# Side-chain changes in a minibinder against a Massilia DUF6438 protein

The target was a DUF6438 domain-containing protein from Massilia, possibly a single domain of it.

Target sequence: MRIQATWFAAAAALLLSGCSDGVPPWRQAHWPTGGFEVVYLARSACYGTCPVYEIDVFADGRVRYTGEEHVKTTGTHEARLSPHAVTQLAAAIQAARFETLGGSYQDGNDGCRDLFTDAPSLTIGVKRTGRLLRVNYYTGCSGPAVPSARIHALADTIDRIAGTQAFIVGQAQPIAGAR

Starting binder sequence: NSLSKEAFEEIMEELFEEVKDQVMKEGVLNEEELRALFVIVENALEDLRKGEPADVEAFLKEVKDKFNGDKEVVDLGLYLYSTAMQRIEEAQAQ

Computed backbone of the complex, before any changes:
């Protein structure tokens, strides 16, 4: 409580206002900002060959990928997104109404009426205005109260925008009995 | 977290006036084309105005289809969409 609403927030706002003279906003390297500070996606192991990796996407367009198992590329690697891609990602998070999702969908206490064993989990994290929101989702969890389609759609959008397939290549084989 | 139609229309009118001169100066769209783009943006954000999820990819596809994939128009469209979304969110947080 001692260090609140400090000069950091004011400094960030001032930096955003300084770059627009003569250049159309839709051509600038820094489109509307404040959509996110960091976006995080992690996918865990399953019984099988599910890709195990995590990514961080930063507001300046940096992507940090860390591959662990069942991926073409292991270890930590970096890439960079265009301003358009960063803006599209920020818009996708807002459009998904991410802040309205629950923090956990992992077992019957979370509304999982049906549970498949040995499926992977995913985590989506978004840091905005100094606040971190996180969704932990076991993909074997389903039920009327579990927004599986929204969570999968957002995770898949993050992967597409971040370009994760370049590191994974052909690893998303479904478990035969999951159909 | 719905936003009234009147507040939403004000956001969109302000945004239109903010960009109109620069869009015309740059020759990106004429005024009629810019108004058509704003209709697409407004329609795509109706669900968000009502507090429901919206689909950014569907929006971008509609802009590409309408404007023959013109990259600058698509960039303009995404800028307008994301700016309007931020203002809707700010208004809903009040």
């Amino acid at each position: 409580m001692r260090i609140q609403a400090t000069w950091f927030a004011a400094a960030a706002a001032l930096l955003l206002s300084g770059c627009s003279d003569g250049v159309p906003p839709w051509r600038q390297a820094h489109w509307p900002t404040g959509g996110f500070e960091v976006v995080y996606l992690a996918r865990s192991a399953c019984y099988g060959t599910c890709p195990v990796y995590e990514i961080d996407v930063f507001a300046d367009g940096r992507v940090r990928y860390t591959g662990e198992e069942h991926v073409k590329t292991t270890g930590t690697h970096e890439a960079r997104l265009s301003p358009h891609a960063v803006t599209q990602l920020a818009a996708a998070i807002q459009a998904a109404r991410f802040e309205t999702l629950g923090g956990s969908y992992q077992d019957g206490n979370d509304g999982c009426r049906d549970l498949f064993t040995d499926a992977p989990s995913l985590t989506i994290g978004v840091k905005r205005t100094g606040r971190l929101l996180r969704v932990n989702y076991y993909t074997g969890c389903s039920g009327p109260a579990v927004p599986s389609a929204r969570i999968h759609a957002l995770a898949d959008t993050i992967d597409r925008i971040a370009g994760t397939q370049a590191f994974i290549v052909g690893q998303a084989q479904p478990i035969a009995g999951a159909r | 977290n719905s936003l009234s139609k009147e507040a939403f229309e004000e956001i969109m009118e302000e945004l239109f006036e903010e960009v109109k001169d620069q869009v015309m100066k740059e020759g990106v769209l004429n005024e009629e084309e810019l108004r058509a783009l704003f209709v697409i943006v407004e329609n795509a954000l109706e669900d968000l105005r009502k507090g429901e999820p919206a689909d950014v990819e569907a929006f971008l596809k509609e802009v590409k289809d309408k404007f023959n994939g013109d990259k600058e128009v698509v960039d303009l469209g995404l800028y307008l969409y994301s700016t309007a979304m931020q203002r809707i969110e700010e208004a809903q947080a009040q």

All structures and outcomes were computed, and none was confirmed by experiment.

## E72Y/D75L

In the starting design, the first baseline, binder Glu72 packed against and hydrogen-bonded to target Trp26 and formed a salt bridge with Arg27. Binder Asp75, also on helix 4, hydrogen-bonded to target His84. The calculation strongly disfavored the candidate and gave no reliable pose. Losing both carboxylates may have removed polar anchors, although their roles could not be separated.

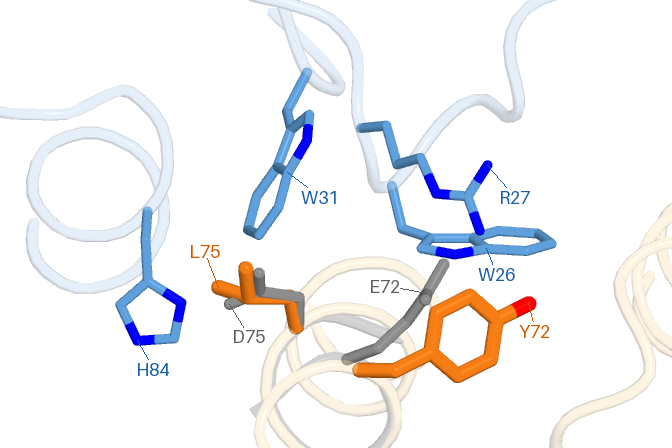
E72Y/D75L overlaid on the baseline pose near target Trp26, Arg27 and His84, with old side chains gray, new ones orange and target residues blue. Dashes in these pictures mark polar contacts in a single prediction; the description keeps to bonds found in a majority of the models.

## L78K

Binder Leu78, on helix 4, lay against target His84, Thr87 and Gln88. Lysine there was heavily disfavored, and the binder could not be placed with confidence. The change probably put a charge where the target helix needed nonpolar packing.

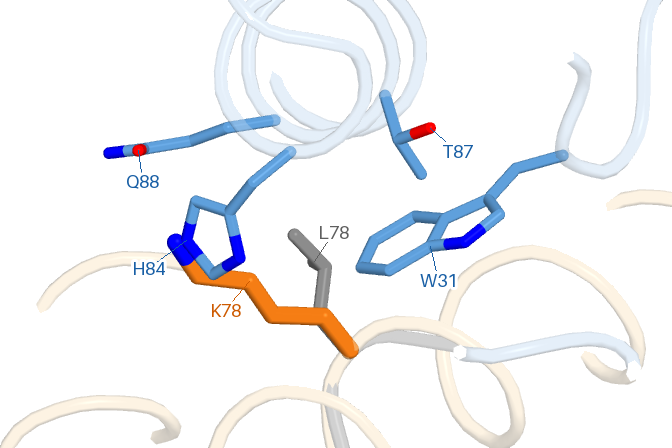
L78K overlaid on the baseline pose near target Trp31, His84, Thr87 and Gln88.

## E26R/E89R

Binder Glu26, on helix 1, touched target Pro24 and paired with Arg27. Binder Glu89, on helix 4, hydrogen-bonded to target Gln94 and paired with Arg128. The calculation went sharply against this double charge reversal. No dependable pose emerged, plausibly because each new arginine would face a target arginine.

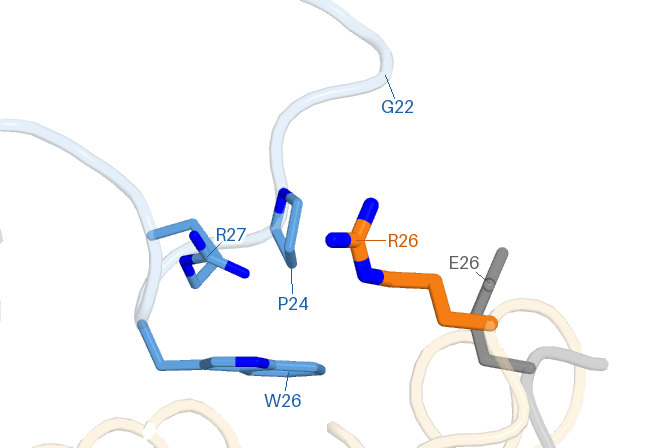
E26R near target Pro24, Trp26 and Arg27.

## E57D/E89L

Binder Glu57, on helix 3, formed a salt bridge with target Arg160, while binder Glu89 engaged target Gln94 and Arg128. This candidate was favored and became the baseline.

The pose shifted. Asp57 hydrogen-bonded to target His84 and Gln88, and Leu89 packed on target Gly35 and Gln94. The backbone of binder Gly51 and Glu52 gained hydrogen bonds to target Gln94, while binder Ala54 lost its backbone bond to Ala95. The new arrangement apparently outweighed the lost salt bridges, but neither change could be credited alone.

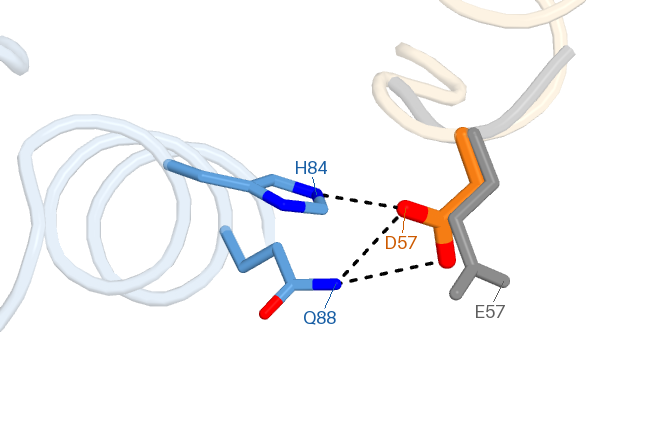
E57D near target His84 and Gln88, with the old binder overlaid on the new pose.

## L76V/S82H

On helix 4, binder Leu76 rested on target Trp26, and binder Ser82 hydrogen-bonded to target Trp31 while touching Thr33 and Thr87. The pair was disfavored by a wide margin and left the pose uncertain. Histidine may have been too large for the serine's site, and valine may have packed less well.

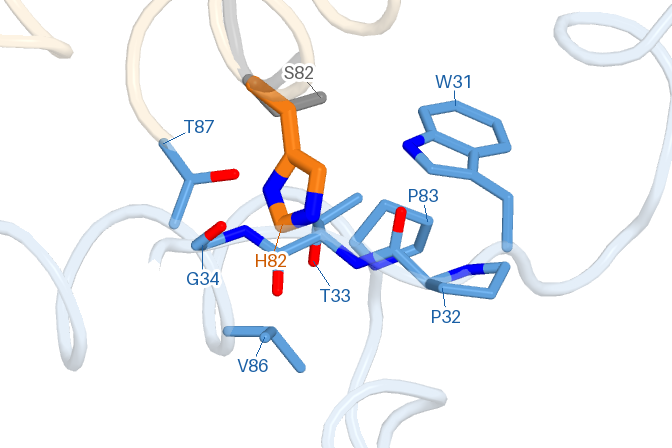
S82H overlaid on the baseline pose near target Trp31, Thr33 and Thr87.

## D57E/S82F

This candidate lengthened binder Asp57, the partner of target His84 and Gln88, and replaced binder Ser82 beside target Trp31. It was strongly disfavored, with no reliable pose. Phenylalanine could not supply the serine's hydrogen bond and, like histidine, may have crowded the site, though Glu57 could also have contributed.

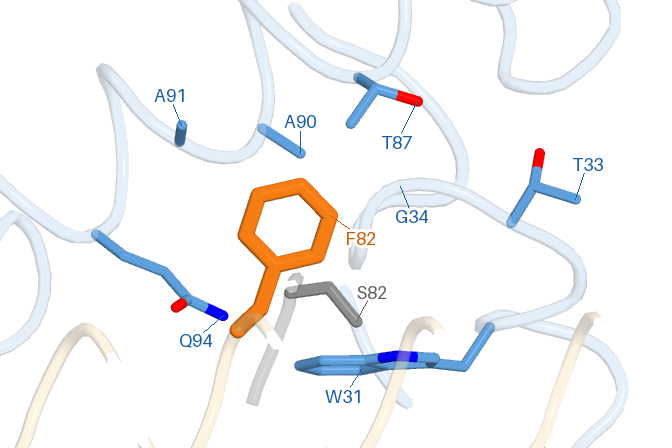
S82F near target Trp31, Thr33 and Thr87.

## V23L/Y81N

Binder Val23, on helix 1, contacted target Trp26, and binder Tyr81, on helix 4, contacted target Thr87. The calculation heavily disfavored the two changes and found no convincing placement. Leucine may have fitted poorly against the tryptophan, or asparagine may have offered too little packing surface.

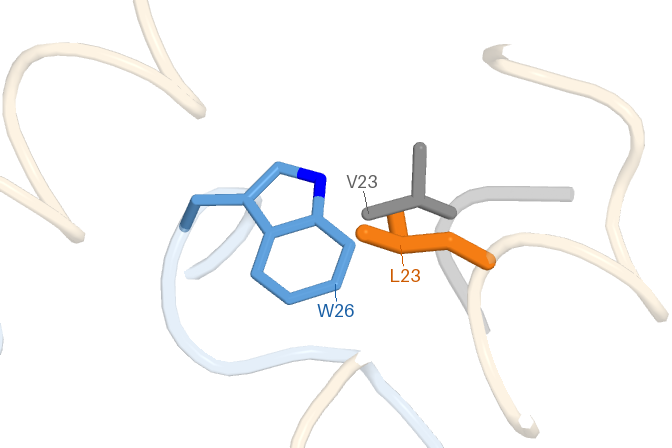
V23L beside target Trp26.

## D57E/A93L

Binder Asp57 bridged target His84 and Gln88, whereas binder Ala93, near the end of helix 4, had no consistent target contact. The candidate was disfavored, and the baseline stood. Glu57 kept the hydrogen bond to Gln88 but lost the one to His84, and Leu93 only grazed target Arg128. The shorter acid seemed better matched to this pose. Because a pose survived here with Glu57, Phe82 was the likelier cause of the earlier loss of pose.

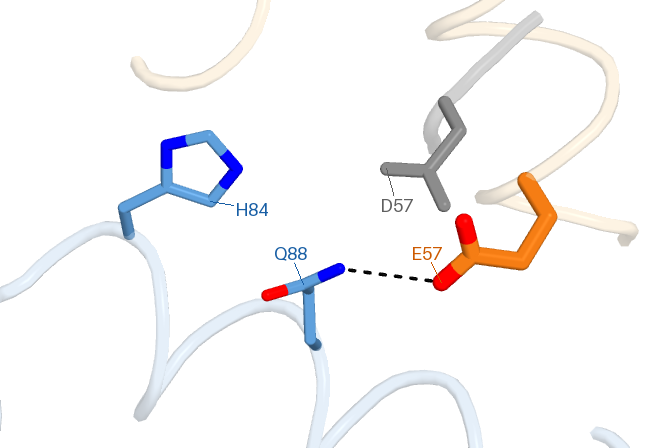
D57E near target His84 and Gln88.

## Q22E

Binder Gln22, on helix 1, packed against target Pro24 and Trp26. The calculation favored glutamate, which was carried into the baseline. Glu22 touched the same residues, so contacts did not explain the gain. Its negative charge may have suited the neighborhood of target Arg27, although it formed no salt bridge.

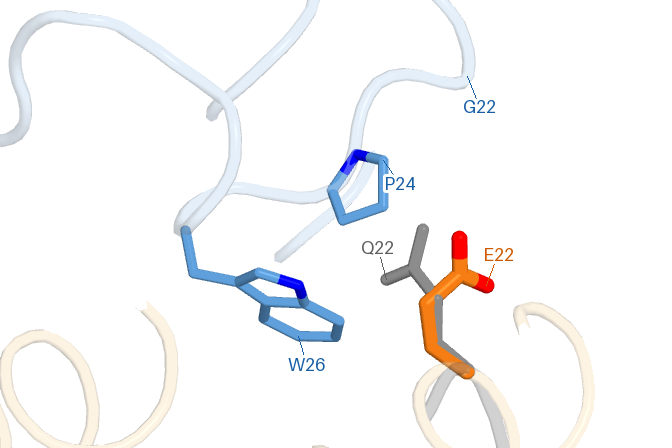
Q22E near target Pro24 and Trp26, with the old binder overlaid on the new pose.

## Y81F

This change removed the hydroxyl from binder Tyr81, which lay against target Thr87. It was disfavored. Phe81 still packed on Thr87, but contacts elsewhere disappeared, including the backbone hydrogen bond from binder Glu52 to target Gln94. The hydroxyl may have helped to position the binder indirectly.

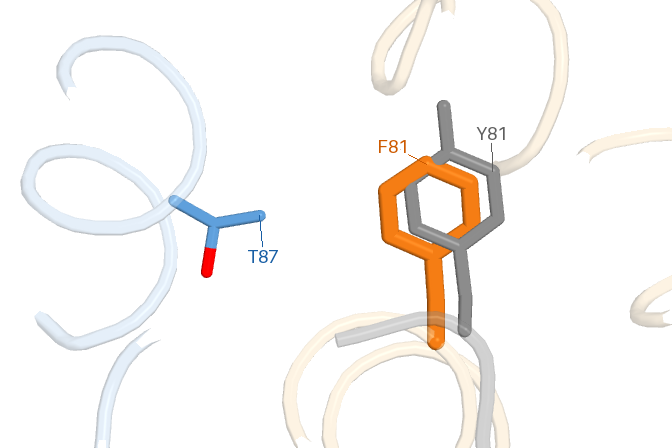
Y81F beside target Thr87.

## E72L/L89F

Binder Glu72 held its hydrogen bond to target Trp26 and salt bridge with Arg27, and binder Leu89 touched target Gln94. The calculation disfavored the pair. Leu72 lost both polar links but packed on Arg27 and made a backbone hydrogen bond to it, while Phe89 lay against target Gly35 and Gln94. Binder Val19 and Glu26 gained contacts with target Trp26, and binder Val28 lost its own. Either an uncharged residue at 72 or extra bulk at 89 could have been responsible.

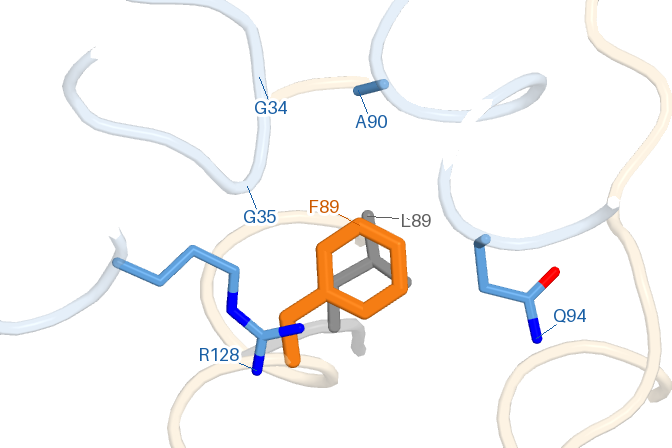
L89F near target Gly35, Gln94 and Arg128.

## E14L/L76V

Binder Glu14, on helix 1, made no lasting target contact, and binder Leu76 packed on target Trp26. This candidate was strongly disfavored. Leu14 stayed out of the interface and Val76 still reached Trp26, so contacts explained little. Both candidates containing Val76 fared badly, perhaps because valine is shorter and less suited to helices, but it was never tested alone.

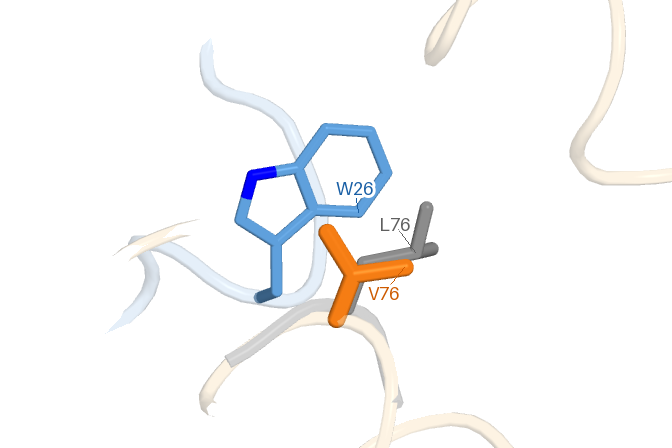
L76V beside target Trp26.

## V28I/D57N

Binder Val28, in a loop, touched target Trp26, and binder Asp57 hydrogen-bonded to target His84 and Gln88. The calculation came out firmly against the candidate, by a large margin. Ile28 stayed on Trp26, but the pose shifted and Asn57 bonded to target Thr157 instead. Binder Leu48 moved from target Gln94 to Arg97. The aspartate's charge may have helped to hold the baseline pose, although an effect of Ile28 could not be excluded.

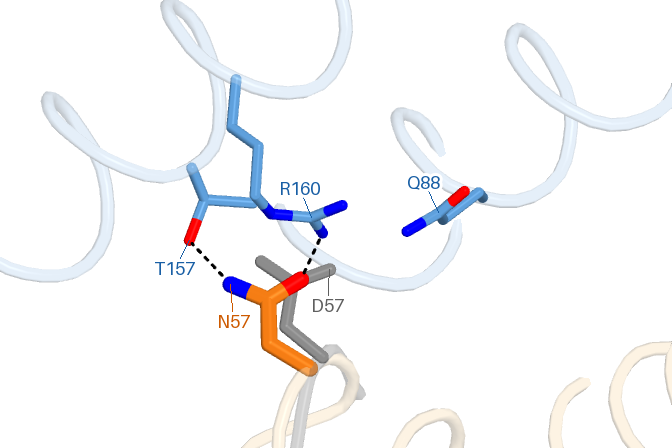
D57N near target Gln88, Thr157 and Arg160, with the old binder overlaid on the new pose.

## V56F/E72D

Binder Val56, on helix 3, sat against target His84, Thr87 and Gln88, and binder Glu72 engaged target Trp26 and Arg27. The combination was disfavored. Phe56 additionally reached target Ala91, but binder Gly51 lost its backbone hydrogen bond to target Arg97. Asp72 kept the Arg27 salt bridge and lost contact with Trp26. The larger ring may have displaced the neighboring binder loop.

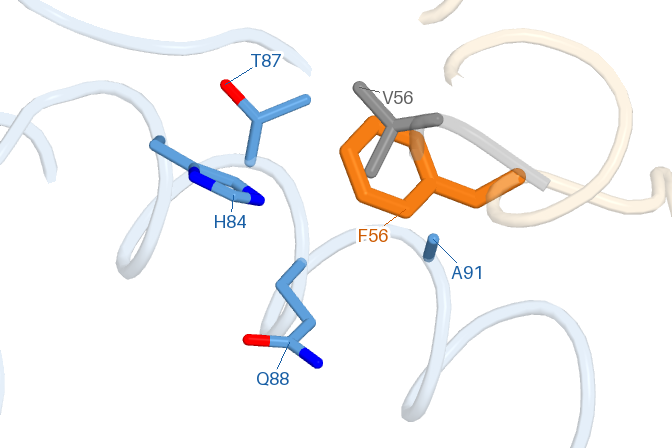
V56F near target His84, Thr87, Gln88 and Ala91.

## E18R/E72R

Binder Glu18, on helix 1, had no persistent target contact, while binder Glu72 bonded to target Trp26 and Arg27. The calculation favored this candidate, making it the new baseline.

Arg18 remained away from the target. Arg72 packed on target Arg27 and made a backbone hydrogen bond to it, so the salt bridge at this position was dispensable. Binder Val19 and Glu26 gained contacts with target Trp26, but they had also done so in the disfavored candidates with Leu72 and Asp72. Contacts therefore did not account for the gain, and neither arginine was tested separately.

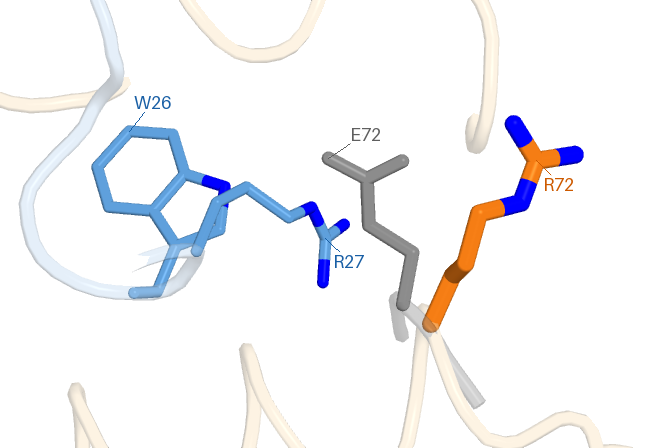
E72R near target Trp26 and Arg27.

## Final design

The best design carried E18R/Q22E/E57D/E72R/E89L. The calculation strongly favored it over the start and predicted its interface with confidence.

Final binder sequence: NSLSKEAFEEIMEELFERVKDEVMKEGVLNEEELRALFVIVENALEDLRKGEPADVDAFLKEVKDKFNGDKRVVDLGLYLYSTAMQRILEAQAQ

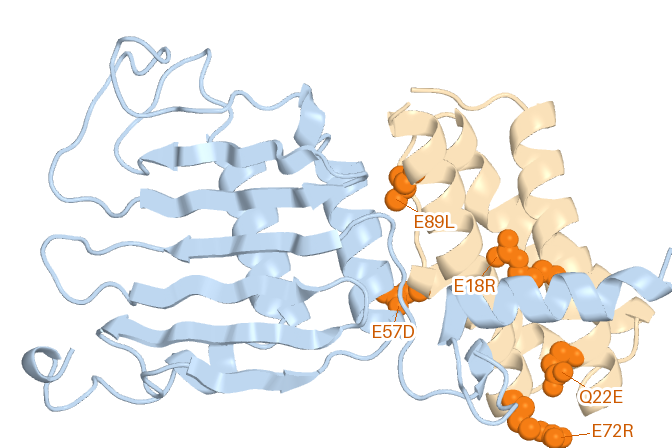
The final complex, with the target pale blue, the binder pale orange and side chains that differ from the start as orange spheres.

## What the predictions favored

Around target Trp26, the predictions favored nonpolar packing from binder Val19, Val23, Leu76 and Tyr79, flanked by acidic Glu22 and Glu26. Glu26 supplied the salt bridge to target Arg27, while binder position 72 accommodated arginine packing against the same residue.

Along the target helix bearing His84, Thr87 and Gln88, the preferred binder had a short acid at 57, aliphatic side chains at 56 and 78, and tyrosine at 81. A small hydrogen-bonding serine at binder 82 suited target Trp31. Target Gln94 was met by binder Leu48, Leu89 and the backbone of Gly51 and Glu52.

The clearest changes to avoid were lysine at binder 78 and phenylalanine at 81, each tested alone. Evidence from paired changes also argued, less certainly, against bulky rings at 56, 82 or 89, valine at 76, glutamate or asparagine at 57 in the shifted pose, and arginines at both 26 and 89.